A tyrosine on a loop of the target offers a binder two things at once: an aromatic ring to lean against and a hydroxyl for hydrogen bonding. It belongs to a YdhG-like domain-containing protein from Schleiferilactobacillus, and facing it is a helical minibinder of 94 residues.

The target sequence: MPEKPEVKDIQDYLNQASVDARPLLTALDHFINEEWPGAEPTIKYGQPFYLLNGQRLSIAAYQKHVSVSSNQDVPQKLAAEFTKGGYDVGAKRVNIAFHQDIPEELLHQWLQHIIQSVEA

The starting binder: SEELSEEEVDKKAERIYRRIKEKLGKGVKLEPVVAIFAEAYVYKLDPEEVEKRLKAVGVTMEDLGLTEDILMIAAIFVDFLKKNHPEIYKSLVN

The predicted pose of the binder on its target:
Amino acid sequence: MPEKPEVKDIQDYLNQASVDARPLLTALDHFINEEWPGAEPTIKYGQPFYLLNGQRLSIAAYQKHVSVSSNQDVPQKLAAEFTKGGYDVGAKRVNIAFHQDIPEELLHQWLQHIIQSVEA
Amino acid sequence: SEELSEEEVDKKAERIYRRIKEKLGKGVKLEPVVAIFAEAYVYKLDPEEVEKRLKAVGVTMEDLGLTEDILMIAAIFVDFLKKNHPEIYKSLVN
């Protein structure tokens, strides 16, 4: 296995990101901090995680997109809306290609679902 | 609340390992499947590419219960192998 540079914090992750991924990652980090200010930002498995009350969001850069992932499912109704908006969505993730805008309203709704799961 | 605790992370990896073992009697070999996780981690493979490679060796992401972020899961699984199956891990780095 090739040796990889250590990632110490989210800024370090952003600084090591490719030129193509960095703007989207930076915008997502800002969005998550604004929308979920109580969450603890940290690095796990070389990737940014945002943790509060047993819930998480994480972002991970791939070659042509960033995935936003959670321990909570994307509800079926919301998954359909992401798909209609042109975003690739899985059970616990939404992919945002480097050329796409952040789907802020849909991500807001998913985050509210994640937050409310703690209270149930 | 302890979803990413060391214990829970090991349970995630163990479930994947067990699901691979369930397929071994059906023409699936352990080493090629394990290598795909190592490749995903090292080369940051897209989920679509991981699925393609897994299918080529006889399994699906559904078979292995892979619903979470692939890079996270690959890192978790490789770390599990390093700790619990070091001879398999050594074969990946040689």
């Amino acid at each position: 296995m090739p040796e990889k540079p250590e990632v110490k914090d989210i800024q370090d992750y952003l600084n090591q990101a490719s030129v193509d991924a960095r703007p989207l990652l930076t915008a997502l980090d800002h969005f998550i901090n604004e929308e979920w200010p109580g969450a603890e930002p940290t690095i796990k498995y070389g990737q940014p995680f945002y943790l509060l009350n047993g819930q998480r969001l994480s972002i991970a850069a791939y070659q042509k997109h960033v995935s936003v992932s959670s321990n909570q499912d994307v509800p079926q109704k919301l998954a359909a809306e992401f798909t209609k908006g042109g975003y690739d969505v899985g059970a616990k993730r939404v992919n945002i290609a480097f050329h796409q805008d952040i789907p802020e309203e849909l991500l807001h709704q998913w985050l509210q679902h994640i937050i409310q799961s703690v209270e149930a | 609340s302890e979803e990413l605790s060391e214990e829970e992370v090991d349970k995630k990896a163990e479930r994947i390992y067990r699901r691979i073992k369930e397929k071994l009697g059906k023409g699936v070999k352990l080493e090629p499947v394990v290598a795909i996780f190592a490749e995903a981690y090292v080369y940051k493979l897209d989920p679509e590419e991981v699925e393609k490679r897994l299918k080529a060796v006889g399994v699906t992401m559904e078979d292995l219960g892979l619903t979470e972020d692939i890079l996270m899961i690959a890192a978790i699984f490789v770390d599990f192998l390093k700790k619990n199956h070091p001879e398999i891990y050594k074969s990946l780095v040689n």

That tyrosine is target Y62, and it meets the start of the binder's fourth helix. Further along, the same helix rests against target Y45, while the second helix touches the target's N-terminus. All structures and binding outcomes here are computed, not measured. Each trial makes one or more replacements in the running best, initially the starting binder, and they carry forward only if the prediction improves.

## Trial 1: Mostly the N-terminus

Q: How does S1→E + L4→Y + L45→I change binding?

A: It sharply erodes predicted binding. Binder L4 lies against target K44, F49 and R56, binder L45 grazes target Y62, and binder S1 has no steady partner. The variant cannot be placed reliably on the target. Tyrosine may be too bulky at position 4, but the three effects cannot be separated.

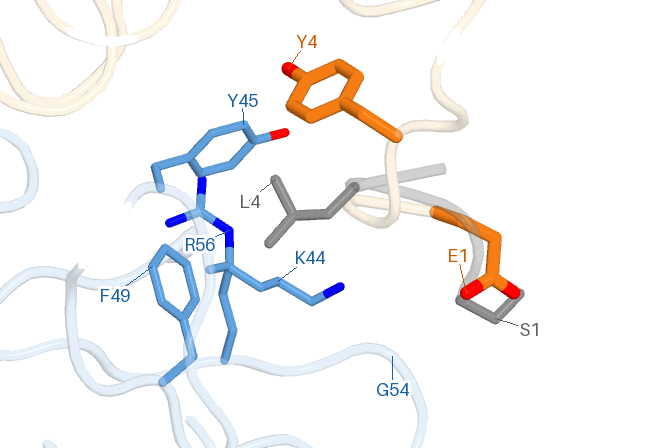
L4→Y and S1→E near target K44, F49 and R56, with old side chains gray, new ones orange and target residues blue. These views use one predicted model apiece and draw its polar contacts as dashes; the description keeps to bonds found in a majority of the models.

## Trial 2: Positions 9, 67 and 71

Q: Quick question: does V9→W + T67→D + L71→I make it bind better?

A: No, it is predicted to bind far worse, with no convincing pose. Binder L71 leans on target Y62 and hydrogen-bonds to it through the backbone. Binder V9 only brushes target Y45, as binder T67 does target A91 and K92. Added bulk, new charge or altered branching could each be responsible.

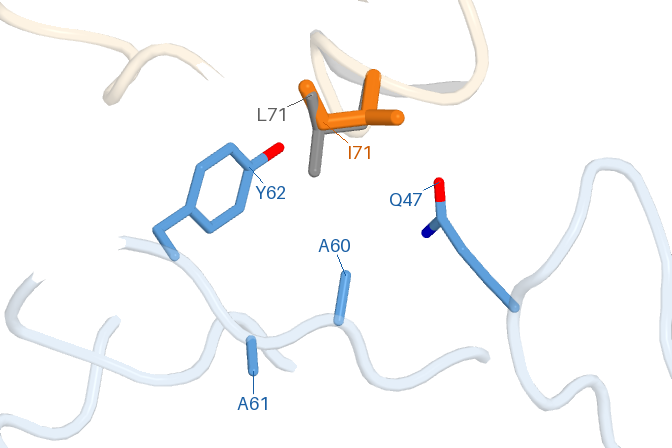
L71→I beside target Q47, A60, A61 and Y62.

## Trial 3: Methionine at position 2

Q: Could you tell me whether E2→M improves affinity?

A: No, predicted affinity drops, and the binder's placement becomes uncertain. Binder E2 sits in a loop with no lasting hold on the target, so the contacts do not explain this.

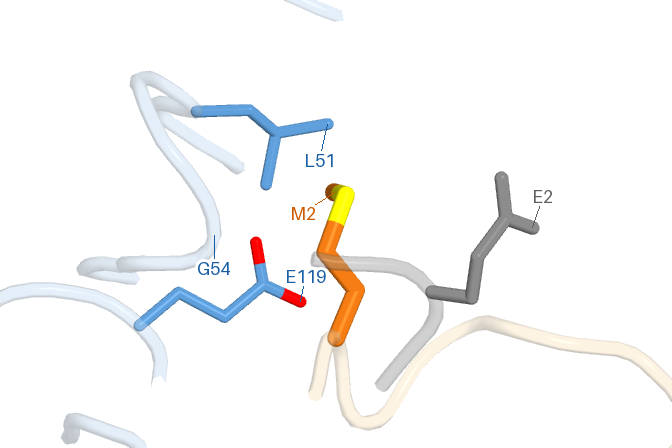
E2→M near target L51, G54 and E119.

## Trial 4: Two rings and an acid

Q: Would you expect Y41→F + M72→E + H85→F to destabilise the complex?

A: Yes, the modelled complex is greatly destabilised and has no clear arrangement. Binder M72 nestles against target Y45, F49 and R56, binder Y41 contacts target M1 and K4, and binder H85 has no steady contact. Burying a charge against aromatic rings is a plausible cost, though it is not isolated here.

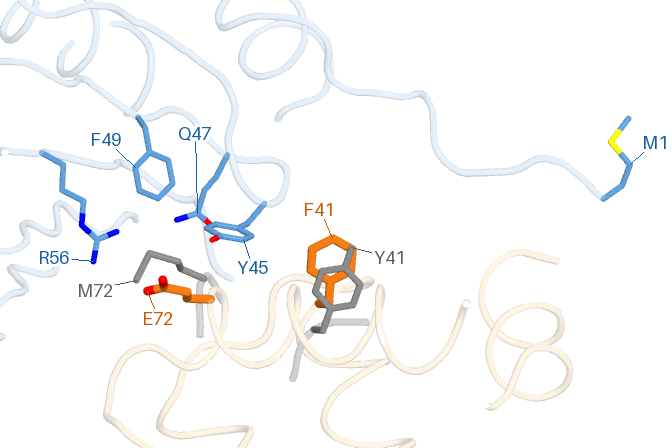
M72→E and Y41→F with target M1, Y45, F49 and R56.

## Trial 5: Valine at position 71

Q: Does L71→V make this a better binder?

A: No, the prediction is a far worse one. Binder L71 engages target Y62 with both side chain and backbone, and with valine no dependable pose emerges. Valine is shorter and branches next to the backbone, which may disturb that fit or the helix. The isoleucine of trial 2 shares this branching.

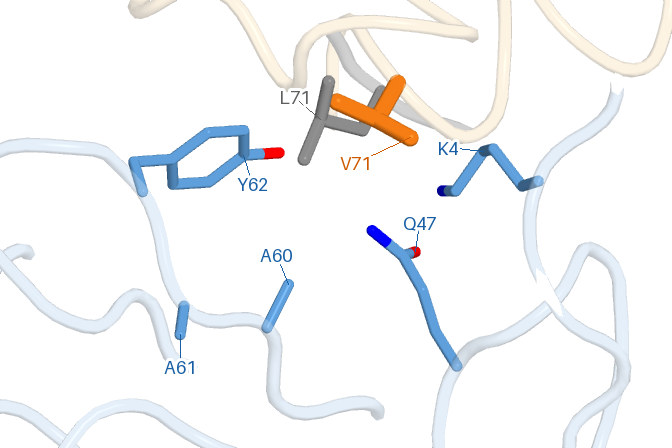
L71→V beside target Q47, A60 and Y62.

## Trial 6: A charge reversal

Q: In your view, does E48→K push affinity up or down?

A: Down, by the prediction. Binder E48, in the third helix, lies near the similarly negative target D88, so lysine looks attractive on paper. Yet the variant has no trustworthy placement, a result this contact cannot explain.

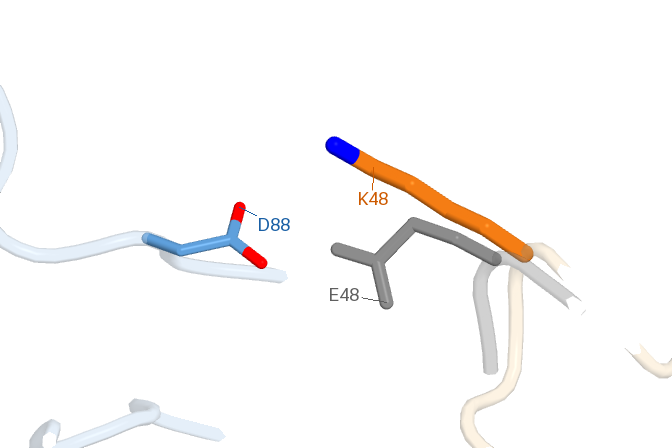
E48→K near target D88.

## Trial 7: Phenylalanine in the second helix

Q: What does V42→F do to binding?

A: It weakens predicted binding. Binder V42 sits against target M1 and P2, and with phenylalanine the pose is unresolved. The ring may need more room than the target's N-terminus allows.

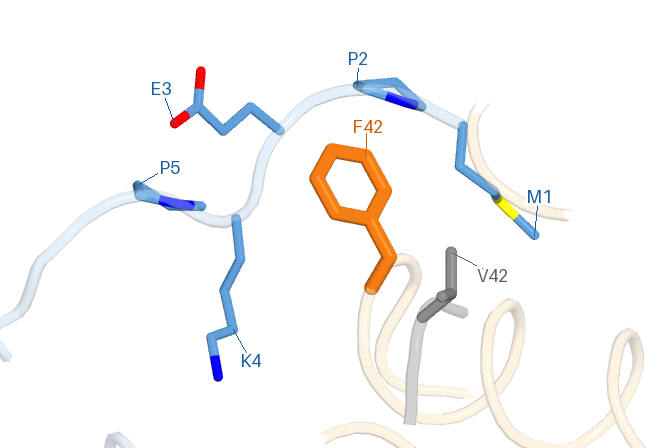
V42→F alongside target M1 through P5.

## Trial 8: Positions 46 and 70

Q: Does D46→M + I70→L help it bind?

A: No, computed binding is much worse, with no reliable new contacts. Binder D46 rests against target Y62 and H65, and the backbone of binder I70 hydrogen-bonds to that same tyrosine. Either replacement might upset the geometry around it.

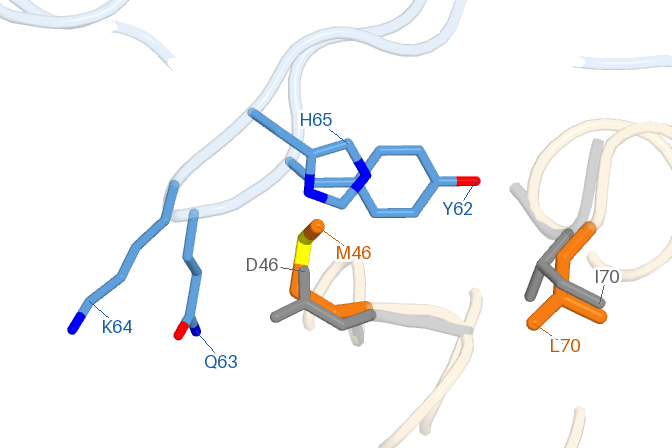
D46→M and I70→L laid onto the earlier design's pose, near target Y62 and H65.

## Trial 9: Arginine in a loop

Q: Can you say whether L45→R improves affinity?

A: No, predicted affinity falls steeply, and the binding mode is unclear. Binder L45 only skims target Y62, too little to account for the loss. The leucine might instead support the binder's own loop.

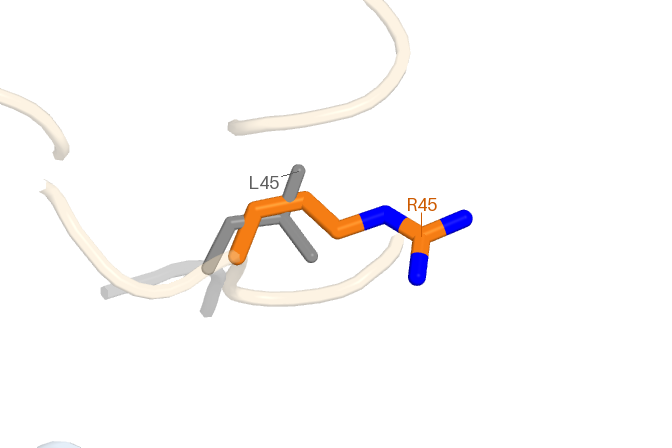
L45→R, with no target residue close enough to be drawn.

## Trial 10: Around the fourth helix

Q: Should we expect T67→V + I70→M + A75→G to destabilise the complex?

A: Yes, severely, in a prediction that settles on no pose. Binder T67 brushes target A91 and K92, binder I70 bonds through its backbone to target Y62, and binder A75 touches target Y45. Glycine removes a methyl group and tends to loosen helices, but the other replacements may contribute.

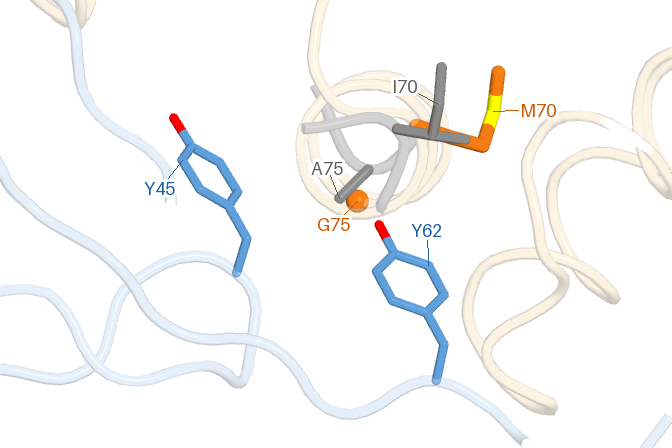
I70→M and A75→G with target Y45 and Y62.

## Trial 11: Positions 3, 38 and 70

Q: Is the binder better with E3→K + A38→L + I70→M?

A: No, it is modelled as far worse, with no credible placement. Binder E3 forms a salt bridge with target R56, which lysine would be expected to repel. Binder A38 against target M1 and binder I70 at target Y62 also change, so the cause stays open.

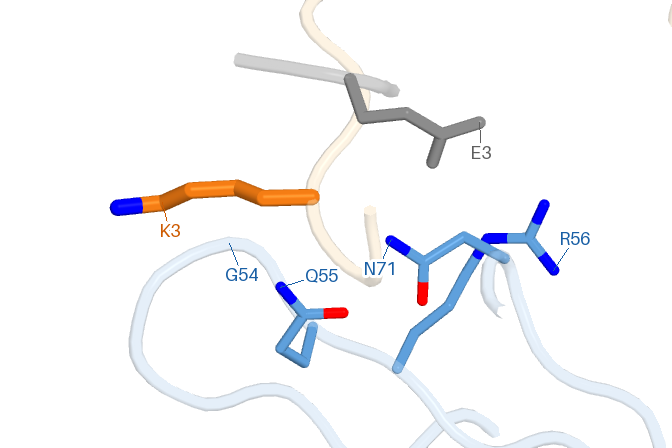
E3→K laid onto the earlier design's pose, near target Q55, R56 and N71.

## Trial 12: A longer acid

Q: Which way does D69→E push affinity?

A: Up, according to the prediction, and this becomes the running best. Binder D69 hydrogen-bonds to target Y62, whereas E69 forms a salt bridge with target R56 and touches target S69. The extra methylene probably lets the charge reach the arginine.

The surroundings adjust too. Binder E68 and M72 both let go of target R56, with E68 now touching target G90 and hydrogen-bonding to the backbone of target A91. Binder K44 settles against target Y62.

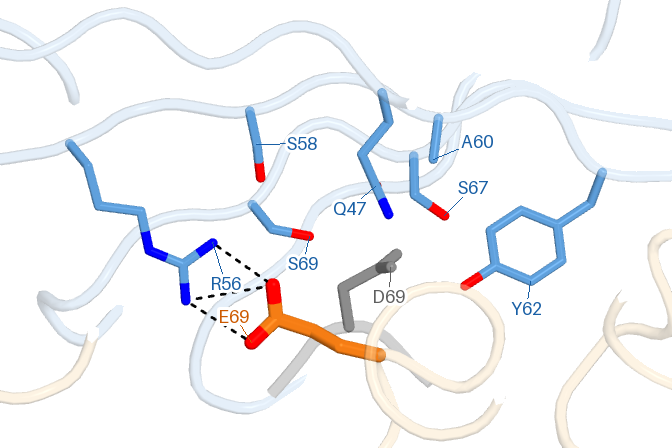
D69→E among target R56, Y62 and S69.

## Trial 13: Positions 41 and 72

Q: How does Y41→F + M72→E affect binding?

A: It badly erodes predicted binding, leaving the pose undetermined. In the running best, binder Y41 lies along target K4 and binder M72 against target Y45 and F49. This pair from trial 4 is thus harmful without H85→F. Charge on an aromatic patch remains a suspect, but the lost hydroxyl could also matter.

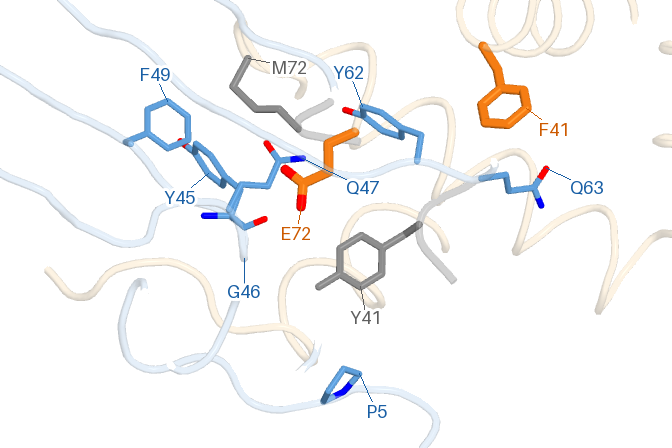
M72→E and Y41→F with target P5, Y45 and F49.

## Trial 14: Two valines

Q: Quickly, does V42→E + V93→I improve binding?

A: No, predicted binding is far weaker, with no well-defined complex. Binder V42 contacts target M1 and P2, while binder V93 scarcely reaches that methionine. Together with trial 7, this suggests a compact nonpolar side chain suits position 42, although V42→E is not tested alone.

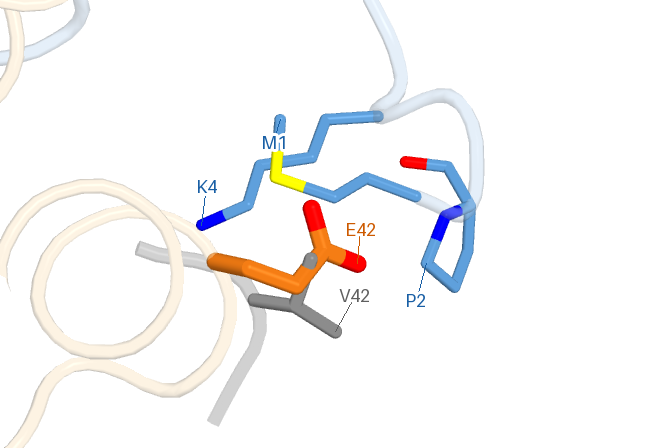
V42→E beside target M1, P2 and K4.

## Trial 15: Positions 3, 43 and 75

Q: Could you tell me if E3→S + Y43→D + A75→V raises affinity?

A: No, computed affinity plunges, and the new contacts are unknown. Binder E3 pairs with target R56, albeit near the like charge of target E119. The backbone of binder Y43 bonds to target Q63, and binder A75 touches target Y45. A lost salt bridge, a lost ring or crowding by valine could each play a part.

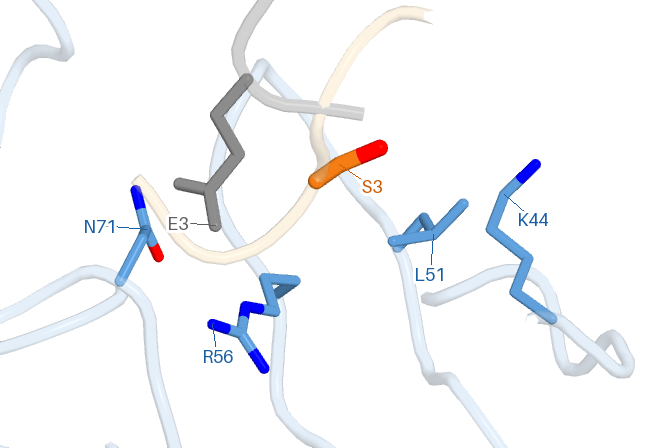
E3→S laid onto the earlier design's pose, near target K44, L51 and R56.

## Trial 16: Positions 2, 47 and 75

Q: Would you expect E2→M + P47→L + A75→S to destabilise the complex?

A: No, the complex is predicted to be stabilised, and all three join the running best. Binder S75 keeps alanine's contact with target Y45 and adds hydrogen bonds to that residue's backbone and to target K4. Binder position 2 still has no steady partner, and binder L47 lacks proline's contact with target R93. Binder E3 also loses target R56, and binder E68 loses target G90 and A91.

A small hydroxyl finding polar partners is the likeliest explanation, especially as E2→M alone fares worse in trial 3, but no variant isolates the serine.

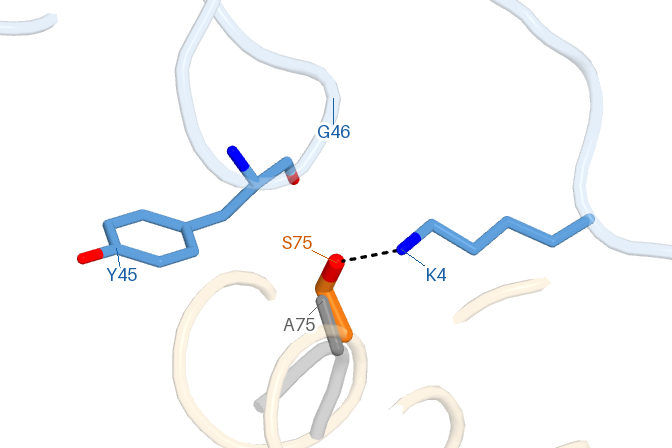
A75→S beside target K4, Y45 and G46.

## Trial 17: Two smaller side chains

Q: Does V9→A + L47→S make a better binder?

A: Yes, it is predicted to, and both enter the running best. Binder A9 touches target Y45 just as valine does, and neither residue at binder position 47 holds the target. Elsewhere, binder M2 gains target L51 and Q55, and the backbone of binder L4 hydrogen-bonds to target Y45. Alanine may let the binder's N-terminus settle closer, though either replacement could be responsible.

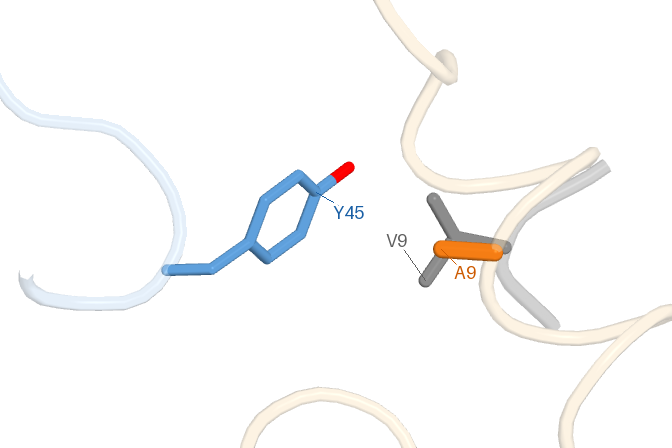
V9→A next to target Y45.

## Trial 18: Two lysines

Q: Does K12→I + K44→R move affinity up or down?

A: Neither, it seems: predicted affinity is about the same, so the running best stands. Binder K44 touches target Y62 and Q63, sharing a backbone hydrogen bond with the latter. R44 keeps the tyrosine contact but trades target Q63 for hydrogen bonds to target Y13 and the backbone of target A61. Binder position 12 stays unengaged.

Binder E69 gains target S69, while binder M2, E39 and V93 lose target Q55, M1 and E3 respectively. The gains and losses may simply cancel.

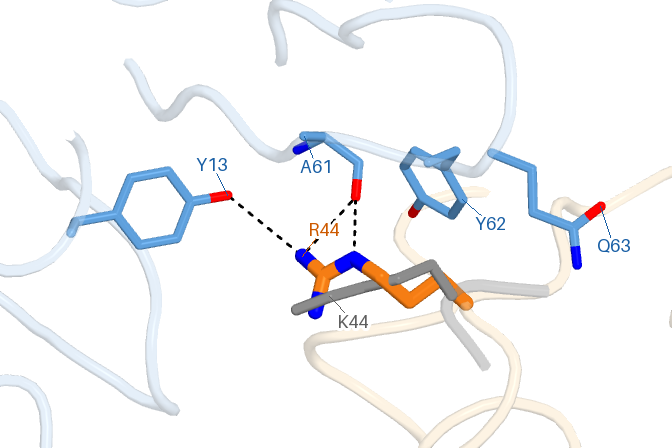
K44→R among target Y13, A61, Y62 and Q63.

## Trial 19: Positions 39, 44 and 88

Q: Briefly, how does E39→Q + K44→R + I88→T change binding?

A: It greatly erodes predicted binding, and the running best is unchanged. Binder Q39 loses glutamate's contact with target M1, while binder R44 engages target A61, Y62 and Q63. Binder M2 and V93 lose target Q55 and E3. Similar losses accompany little change in trial 18, so the contacts explain this poorly. Binder position 88 has no steady target contact either way, but a polar threonine there might unsettle the fifth helix.

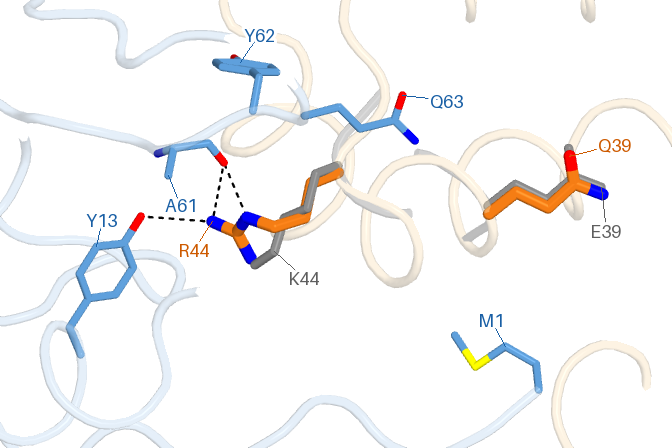
K44→R and E39→Q with target M1, A61, Y62 and Q63.

## What this target wants

The overall best design comes from trial 17: SMELSEEEADKKAERIYRRIKEKLGKGVKLEPVVAIFAEAYVYKLDSEEVEKRLKAVGVTMEDLGLTEEILMIASIFVDFLKKNHPEIYKSLVN

It carries E2→M + V9→A + P47→S + D69→E + A75→S and is predicted to bind far better than the start, with a confidently modelled interface.

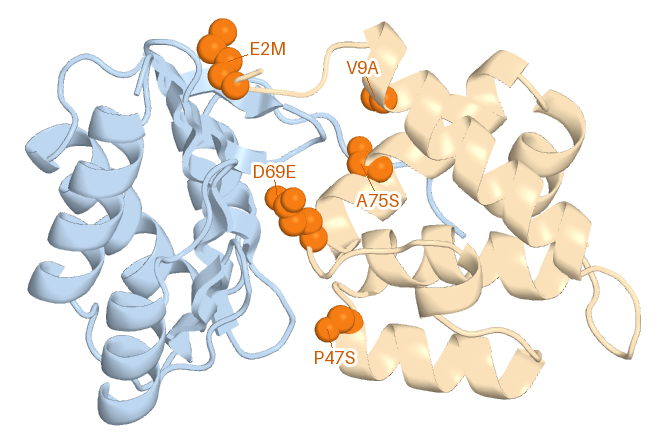
The whole final complex, with the target pale blue, the binder pale orange and side chains that differ from the start as orange spheres.

The predictions favor a close fit around two target tyrosines. Target Y62 takes side-chain contacts from binder K44, D46 and L71, and backbone hydrogen bonds from binder I70 and L71, with leucine clearly preferred to valine at 71. Target Y45 takes nonpolar contacts from binder A9, M72 and I76, alongside a small polar S75 that also bonds to target K4.

Around these, the favored design sets acids against the target's positive charges. Glutamate at binder position 69 reaches target R56, the only gain traced to a single replacement, while binder E3, E68 and D79 pair with target K44, R93 and K4 respectively. Compact, nonpolar binder A38 and V42 hold the target's N-terminus.

The predictions argue against a large ring at binder position 42, arginine at 45 and lysine at 48. With less certainty, because other replacements come along, they also disfavor acids at 42 or 72 and glycine or valine at 75.